A binder at this site faced a mixed chemical problem. The target, a Bacillus protein known as group-specific protein (possibly one domain of it), presented aromatic and aliphatic side chains among loops rich in acids and amides. Covering such a surface means burying its oily parts without stranding polar groups that would otherwise bond to water.

The target sequence was: MKAFRITDGSDMSIIVGKDEKEVKDWHSNNIGINIDEEGLEFKEISMGSAFFWNGKHGYSYTSVSERIKEYNEFPCIVGSNFE

The starting design, a 72-residue minibinder, was: HPRPSLEEVVVEIEKSELSPEMKQKLKNATRVYNELFKRGMPTYKDVARQLLKVAYKAKFEDAKEFVLRVMS

Predicted complex (target, then binder):
């Protein structure tokens, strides 16, 4: 599994999937926005990448590898810059 | 009117006069963000904002009006 950061300069999301093609296709089909057509920044990041997550039990500093433990279907969004 | 759950938003999308293409896009996005919402992120307002972005990028003015009406 690989992690990717997608951003339009303001909103950011972290998506985990098999590879770039799967994640981009999933994003178009499930989010409804084509990454390449809309010119979103798209970058592979480490599974060890850390970020703040405001989850069900509060705000915590976590990693992609920790977040994916809550999911059984991929691709999925594991993080974003929402409150 | 009380604010619908994200599951109820999917039902409202199905009942709407939106095109089949727009219905499918909004249902898919709502389902994805509902999974995040159930995990404590994002807020309901953030989900509505993401759905508005989908409608804007698709240039579906009717979808923008739908999201604002249903999720405000």
């Amino acid at each position: 599994m690989k992690a990717f950061r997608i951003t339009d300069g303001s909103d950011m999301s972290i998506i985990v999937g098999k590879d770039e093609k799967e994640v981009k296709d999933w994003h178009s089909n499930n989010i409804g926005i084509n990454i390449d057509e809309e010119g979103l920044e798209f970058k592979e990041i480490s599974m060890g990448s850390a970020f703040f997550w405001n989850g069900k039990h509060g705000y915590s500093y976590t990693s992609v590898s920790e977040r994916i433990k809550e999911y059984n279907e991929f691709p999925c969004i594991v993080g974003s810059n929402f409150e | 009117h009380p604010r619908p759950s994200l599951e109820e938003v999917v039902v409202e999308i199905e009942k709407s006069e939106l095109s089949p293409e727009m219905k499918q896009k909004l249902k898919n996005a709502t389902r994805v963000y509902n999974e995040l919402f159930k995990r404590g992120m994002p807020t309901y307002k953030d989900v509505a904002r993401q759905l508005l972005k989908v409608a804007y990028k698709a240039k579906f003015e009717d979808a923008k009006e739908f999201v604002l009406r249903v999720m405000s």

All structures and binding outcomes here were computed, and none was backed by experiment. Each candidate was made from the current lead, the best design up to that point, and compared with it.

The first candidate changed binder Met41 to Leu, Arg49 to Lys and Gln50 to Ala. Met41, in a loop, had rested on target Trp53 and Ser80. In helix 3, Arg49 and Gln50 had both bonded to target Asp11, with Gln50 also touching Phe82. The variant was thought to leave the binder far less able to bind. Leu41 kept only Trp53, and the other two made no steady contact. Losing both links to Asp11 may have mattered, but the three effects could not be separated.

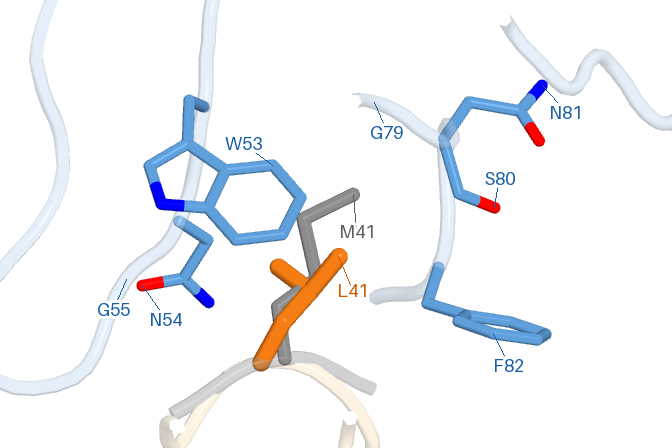
Met41 to Leu is shown near target Trp53, Ser80 and Phe82, with the old side chain gray, the new one orange and target residues blue. These views use one predicted model apiece and draw its polar contacts as dashes; the text follows the consensus of the predictions, so the two can differ.

The second candidate changed Arg39 to Leu in binder helix 2. The arginine had formed a salt bridge with target Glu70, bonded to its backbone and leaned on Tyr71, close to the like charge of Arg67. Its own backbone had paired with that of target Lys56. Predicted binding strength shrank sharply, and the binder could not be placed reliably. Leucine probably lacked the reach and polar tip needed at Glu70.

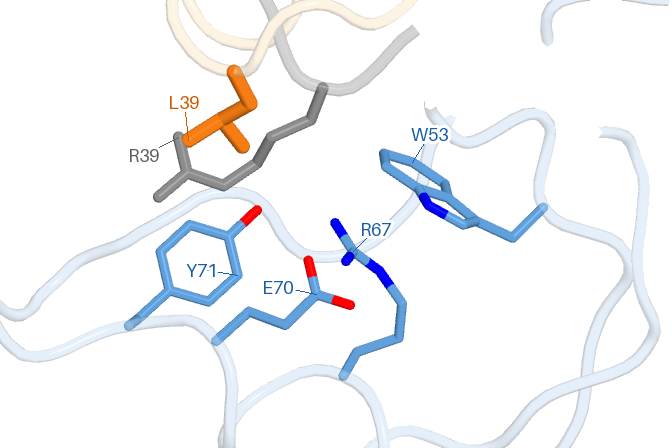
Arg39 to Leu is shown with target Trp53, Arg67, Glu70 and Tyr71.

Next came Thr43 to Ile, at a binder loop position that had only grazed target Glu83. Affinity was estimated to be far lower than that of the current lead, and no dependable binding arrangement emerged. So faint a contact did not explain the loss, although the loop may have needed threonine's hydroxyl.

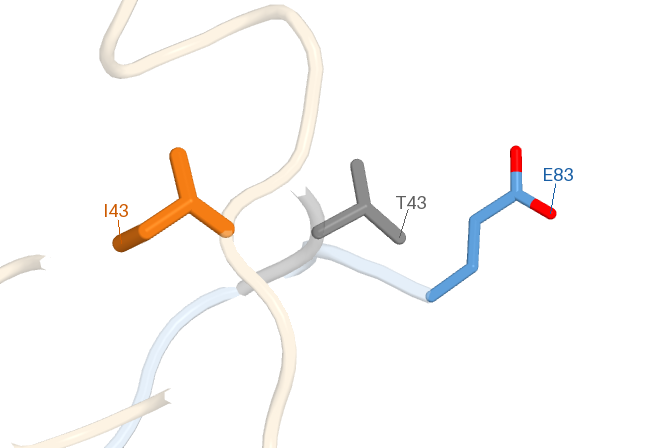
Thr43 to Ile is overlaid on the earlier design's pose beside target Glu83.

Another candidate changed Asp46 to Gly in binder helix 3, where the aspartate had lain against target Phe82. Carrying glycine, the binder was improved in predicted binding and became the current lead. Gly46 hardly reached target Glu83, but binder Thr43 now settled against that residue, while binder Met41 left target Ser80. Removing a negative charge near Glu83 plausibly let the loop approach.

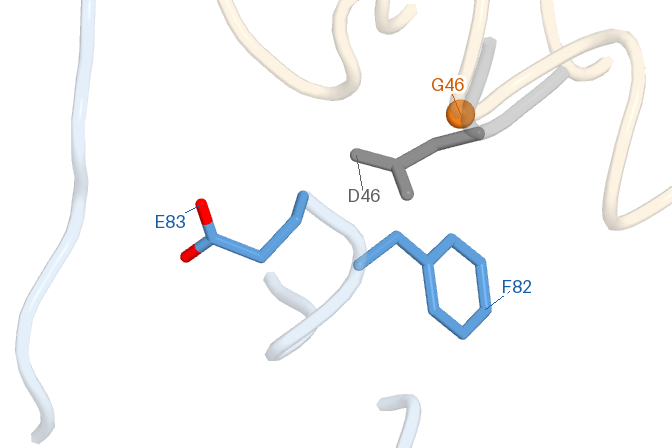
Asp46 to Gly is shown with target Phe82 and Glu83.

In binder helix 2, Asn28 to Phe replaced an amide that had hydrogen-bonded to the backbone of target Asn29 and touched Asn30. According to the prediction, this made the binder far worse at holding the target. The complex had no trustworthy geometry. A phenyl ring cannot supply that hydrogen bond, and it may also have been too bulky.

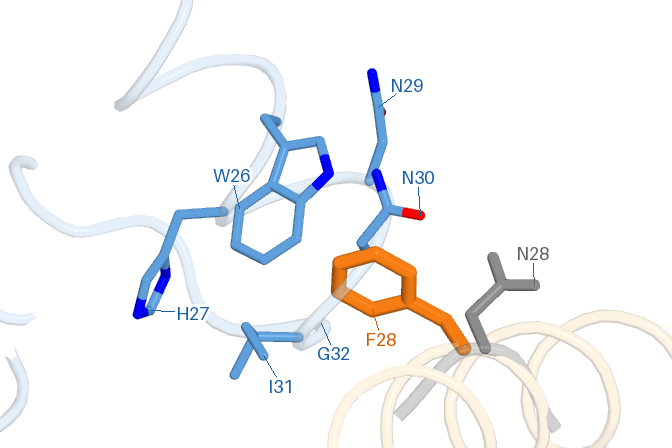
Asn28 to Phe is overlaid on the earlier design's pose near target Trp26, Asn29 and Asn30.

The sixth candidate changed Lys57 to Tyr in binder helix 3. The lysine had lain along target Ile33 and Glu38, forming a salt bridge with the latter. This variant was expected to leave the binder better able to bind, and it was carried forward. Tyr57 touched the same pair without the salt bridge, suggesting that a broad ring served this patch better than a charge. Elsewhere, binder Arg39 gained target Trp53, while binder Lys53 and Val54 drew away from target Ile33.

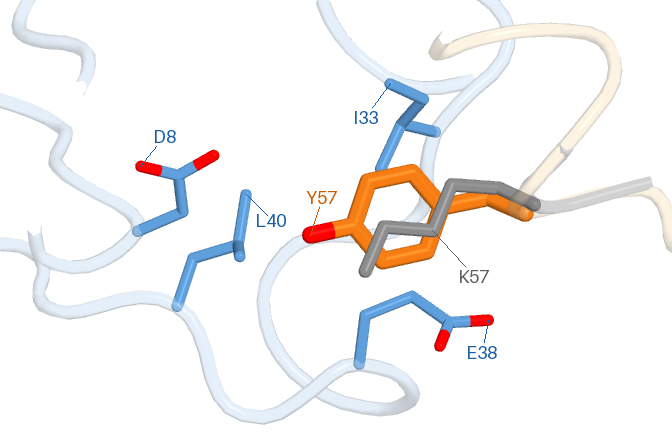
Lys57 to Tyr is shown with target Asp8, Ile33, Glu38 and Leu40.

Three changes in binder helix 2 came together: Lys25 to Ala, Asn28 to His and Arg39 to Lys. Lys25 had brushed target Gly32, Asn28 had engaged target Asn29 and Asn30, and Arg39 had held target Trp53, Lys56, Glu70 and Tyr71. Computed binding strength fell steeply. The binder sat differently, and none of the new residues made steady contact. No single change could be blamed, though the result agreed with the earlier losses at positions 28 and 39.

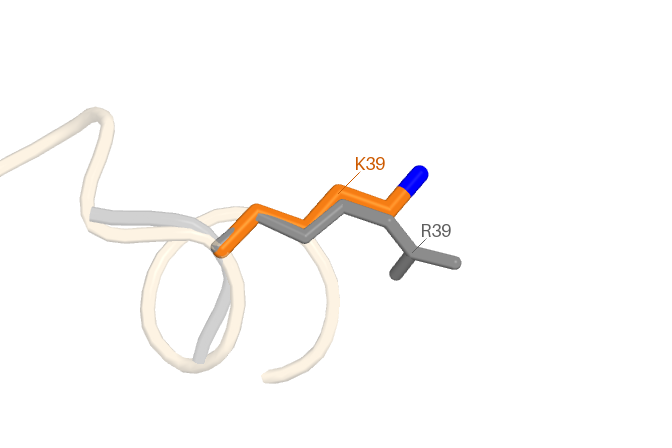
Arg39 to Lys is shown with the old binder laid onto the new pose and no target residue near enough to draw.

The eighth candidate combined Pro42 to Arg and Phe60 to Asp, both in binder loops, with Lys45 to Asn in helix 3. Only Pro42 had touched the target steadily, at Phe82. Affinity was estimated to exceed that of the current lead, so all three changes were kept. Arg42 hydrogen-bonded to target Ser80, while Asn45 and Asp60 found no lasting partner. Binder Tyr33, Met41 and Lys53 gained target Ile77, Val78 and Ser10, respectively, as some packing on target Phe82 and Trp53 was lost. Arg42 was a plausible contributor, but this candidate did not isolate it.

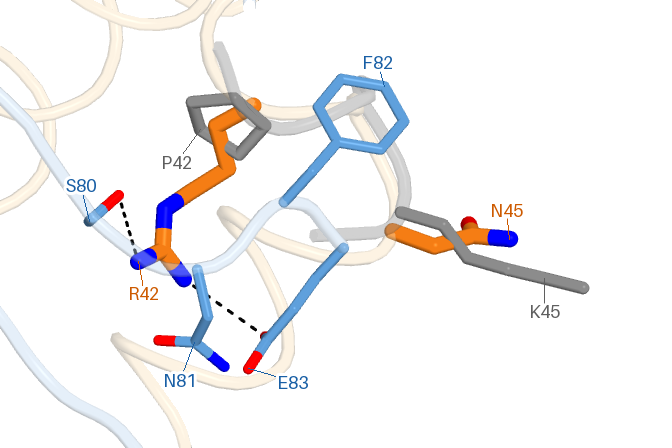
Pro42 to Arg and Lys45 to Asn are shown with target Ser80, Asn81, Phe82 and Glu83.

Arg42 to Asp then reversed the charge of the binder residue bonded to target Ser80. Carrying aspartate, the binder was severely impaired in modelled binding. Asp42 made no stable contact, the binder shifted, and its Thr43 lost a backbone hydrogen bond to target Glu83. A short acid probably suited this neighborhood poorly, given the target's own acids nearby.

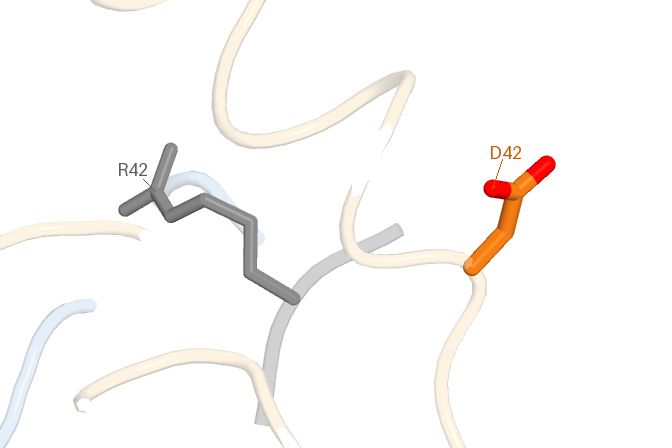
Arg42 to Asp is shown with the old binder laid onto the new pose and no target residue within drawing range.

The tenth candidate changed Arg49 to Lys in binder helix 3, where arginine had formed salt bridges with target Asp11 and Glu83. The prediction made the binder about as good as before at holding the target, and the current lead stayed. Lys49 kept the Glu83 bridge, while binder Arg42 gained a bridge to Asp11 and binder Lys53 lost one. The positive residues seemed able to trade partners, at least in this version of the binder.

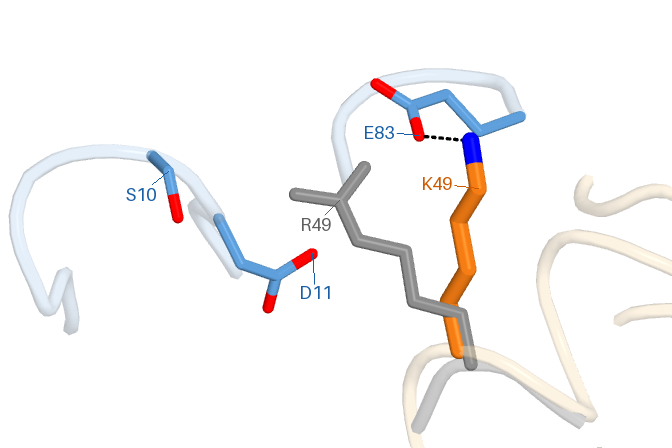
Arg49 to Lys is shown with target Ser10, Asp11 and Glu83.

Arg49 to Pro replaced the same binder partner of target Asp11 and Glu83. This variant was predicted to leave the binder much less able to bind. Pro49 touched target Phe82 and Glu83 without any salt bridge, and binder Arg39 lost its bridge to target Glu70. Unlike lysine, proline removed the charge and may also have distorted the helix, since it cannot donate a backbone hydrogen bond.

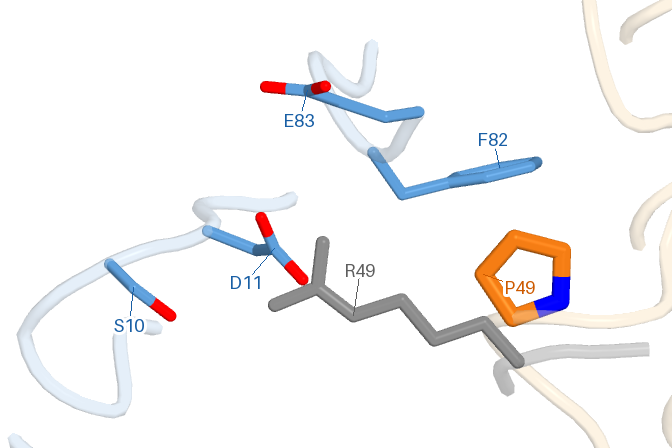
Arg49 to Pro is shown with target Ser10, Asp11, Phe82 and Glu83.

In binder helix 2, Lys38 to Leu altered a residue that had only skimmed target Lys56. Predicted binding strength grew, and this candidate became the current lead. Leu38 was just as marginal a contact, but binder Arg42 gained hydrogen bonds to target Asn81, and the backbone of binder Thr43 switched from target Glu83 to Phe82. Relief of repulsion between the lysines, or a steadier helix, might have helped; the direct contacts did not settle it.

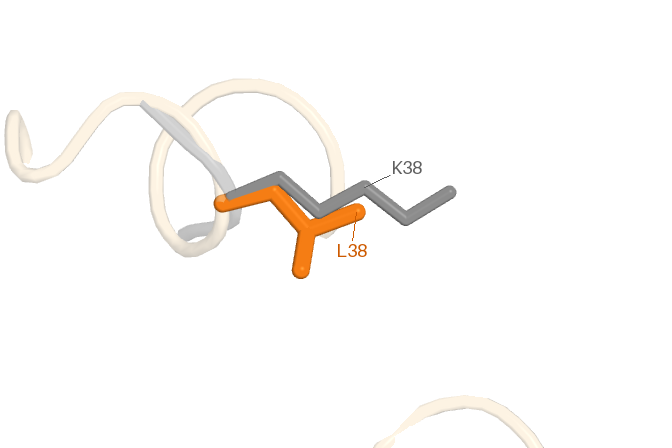
Lys38 to Leu is shown with no target residue close enough to draw.

The thirteenth candidate changed Thr43 to Val in the binder loop. Threonine had by now packed against target Phe82, paired with its backbone and hydrogen-bonded to Glu83. Estimated affinity was far below that of the current lead. Val43 retained only the packing, and binder Arg39 and Arg42 lost bonds to the target backbone. Because valine is nearly threonine's shape, the result pointed to the hydroxyl, which isoleucine had also lacked.

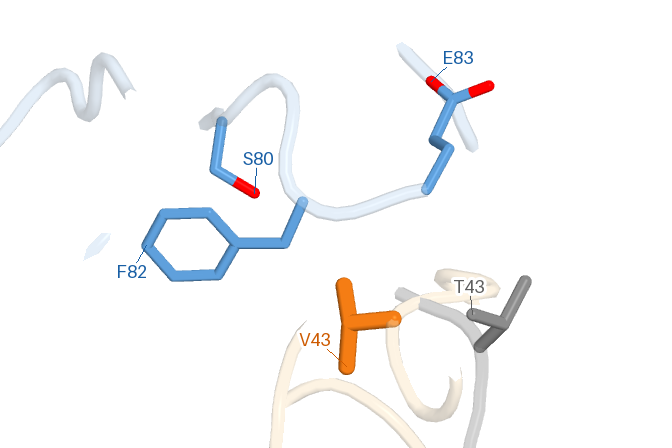
Thr43 to Val is shown with target Ser80, Phe82 and Glu83.

Another candidate joined Lys25 to Gln and Leu38 to Glu in binder helix 2 with Val54 to Leu in helix 3. Lys25 had rested on target Gly32, Leu38 had grazed target Lys56, and Val54 had met target Ile33. With these changes, the binder was impaired in predicted binding. Gln25 scarcely reached Gly32, Glu38 made a backbone hydrogen bond to Lys56, and Leu54 lay on Gly32 instead of Ile33. Disturbed packing may have outweighed the new bond, though the individual effects remained unknown.

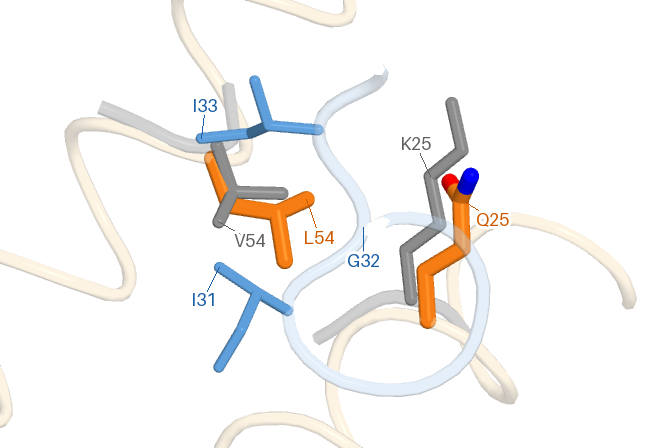
Val54 to Leu and Lys25 to Gln are shown with target Ile31, Gly32 and Ile33.

Arg39 to Gln, Gly40 to Tyr and Thr43 to Leu reworked the end of binder helix 2 and the following loop. Arg39 had engaged target Lys56, Glu70 and Tyr71; Gly40 had lightly brushed target Asn54, Gly55, Lys56 and Phe82; and Thr43 had held target Phe82 and Glu83. According to the prediction, the binder became far worse at holding the target. Its placement was uncertain. Two already sensitive positions had been altered, so nothing separate could be concluded about Tyr40.

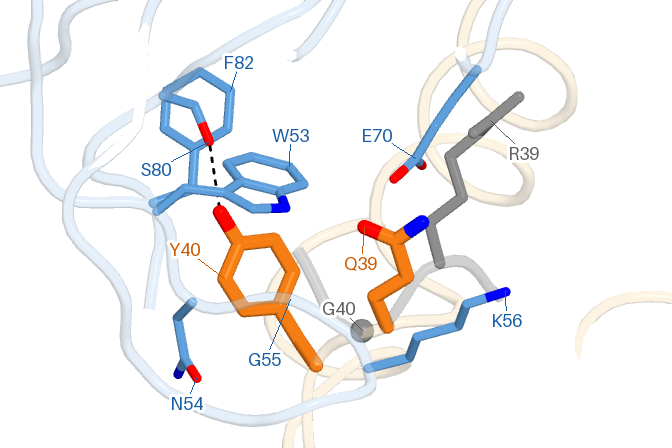
Gly40 to Tyr and Arg39 to Gln are shown near target Trp53, Lys56, Glu70 and Phe82.

Val32 to His changed a residue of binder helix 2 that had nestled against target Trp26 and Asn30. The variant was thought to leave the binder far less able to bind. His32 touched target Trp26 and Ile31, while binder Arg42 and Thr43 lost their hydrogen bonds to target Asn81 and Phe82. A larger, polar ring probably fitted poorly here and displaced the binder enough to affect its loop.

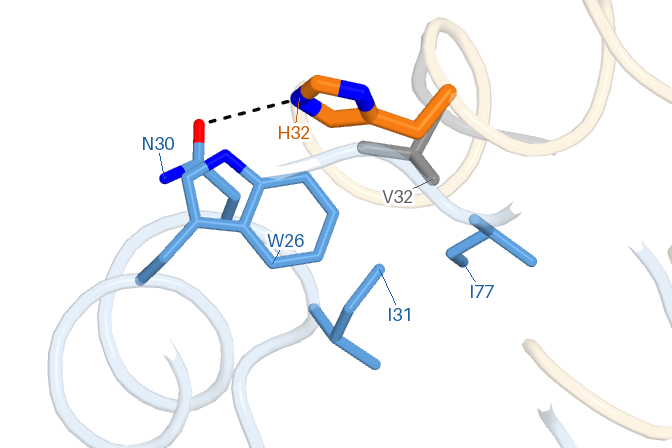
Val32 to His is shown with target Trp26, Asn30, Ile31 and Ile77.

The best design overall was the twelfth candidate, carrying Lys38 to Leu, Pro42 to Arg, Lys45 to Asn, Asp46 to Gly, Lys57 to Tyr and Phe60 to Asp. It was predicted to bind far better than the start, with a confidently modelled interface.

Its sequence was: HPRPSLEEVVVEIEKSELSPEMKQKLKNATRVYNELFLRGMRTYNGVARQLLKVAYYAKDEDAKEFVLRVMS

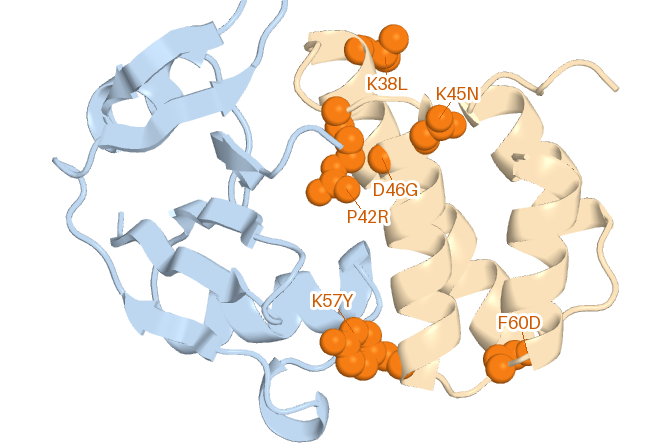
The whole final complex is shown with the target pale blue, the binder pale orange and side chains that differ from the start as orange spheres.

The predictions favored a binder whose helix 2 laid Ala29, Val32, Tyr33 and Leu36 across the target's hydrophobic Trp26, Ile31 and Ile77, with a compact nonpolar residue at 32 and the loop's Met41 covering target Trp53 and Val78. Specific polar side chains flanked this patch: asparagine at 28 for the target Asn29 backbone, arginine at 39 for target Glu70 and Tyr71, arginine at 42 for target Ser80 and Asn81, and threonine at 43 for target Phe82 and Glu83. On helix 3, the favored design set positive charges at 49 and 53 against target Asp8 and Asp11, with either arginine or lysine serving at 49, and a tyrosine at 57 over target Ile33, Glu38 and Leu40. The predictions also preferred leucine to lysine at binder position 38. They argued against acids at 42 and 46, proline at 49, rings at 28 and 32, replacing Arg39, and giving up the hydroxyl at 43.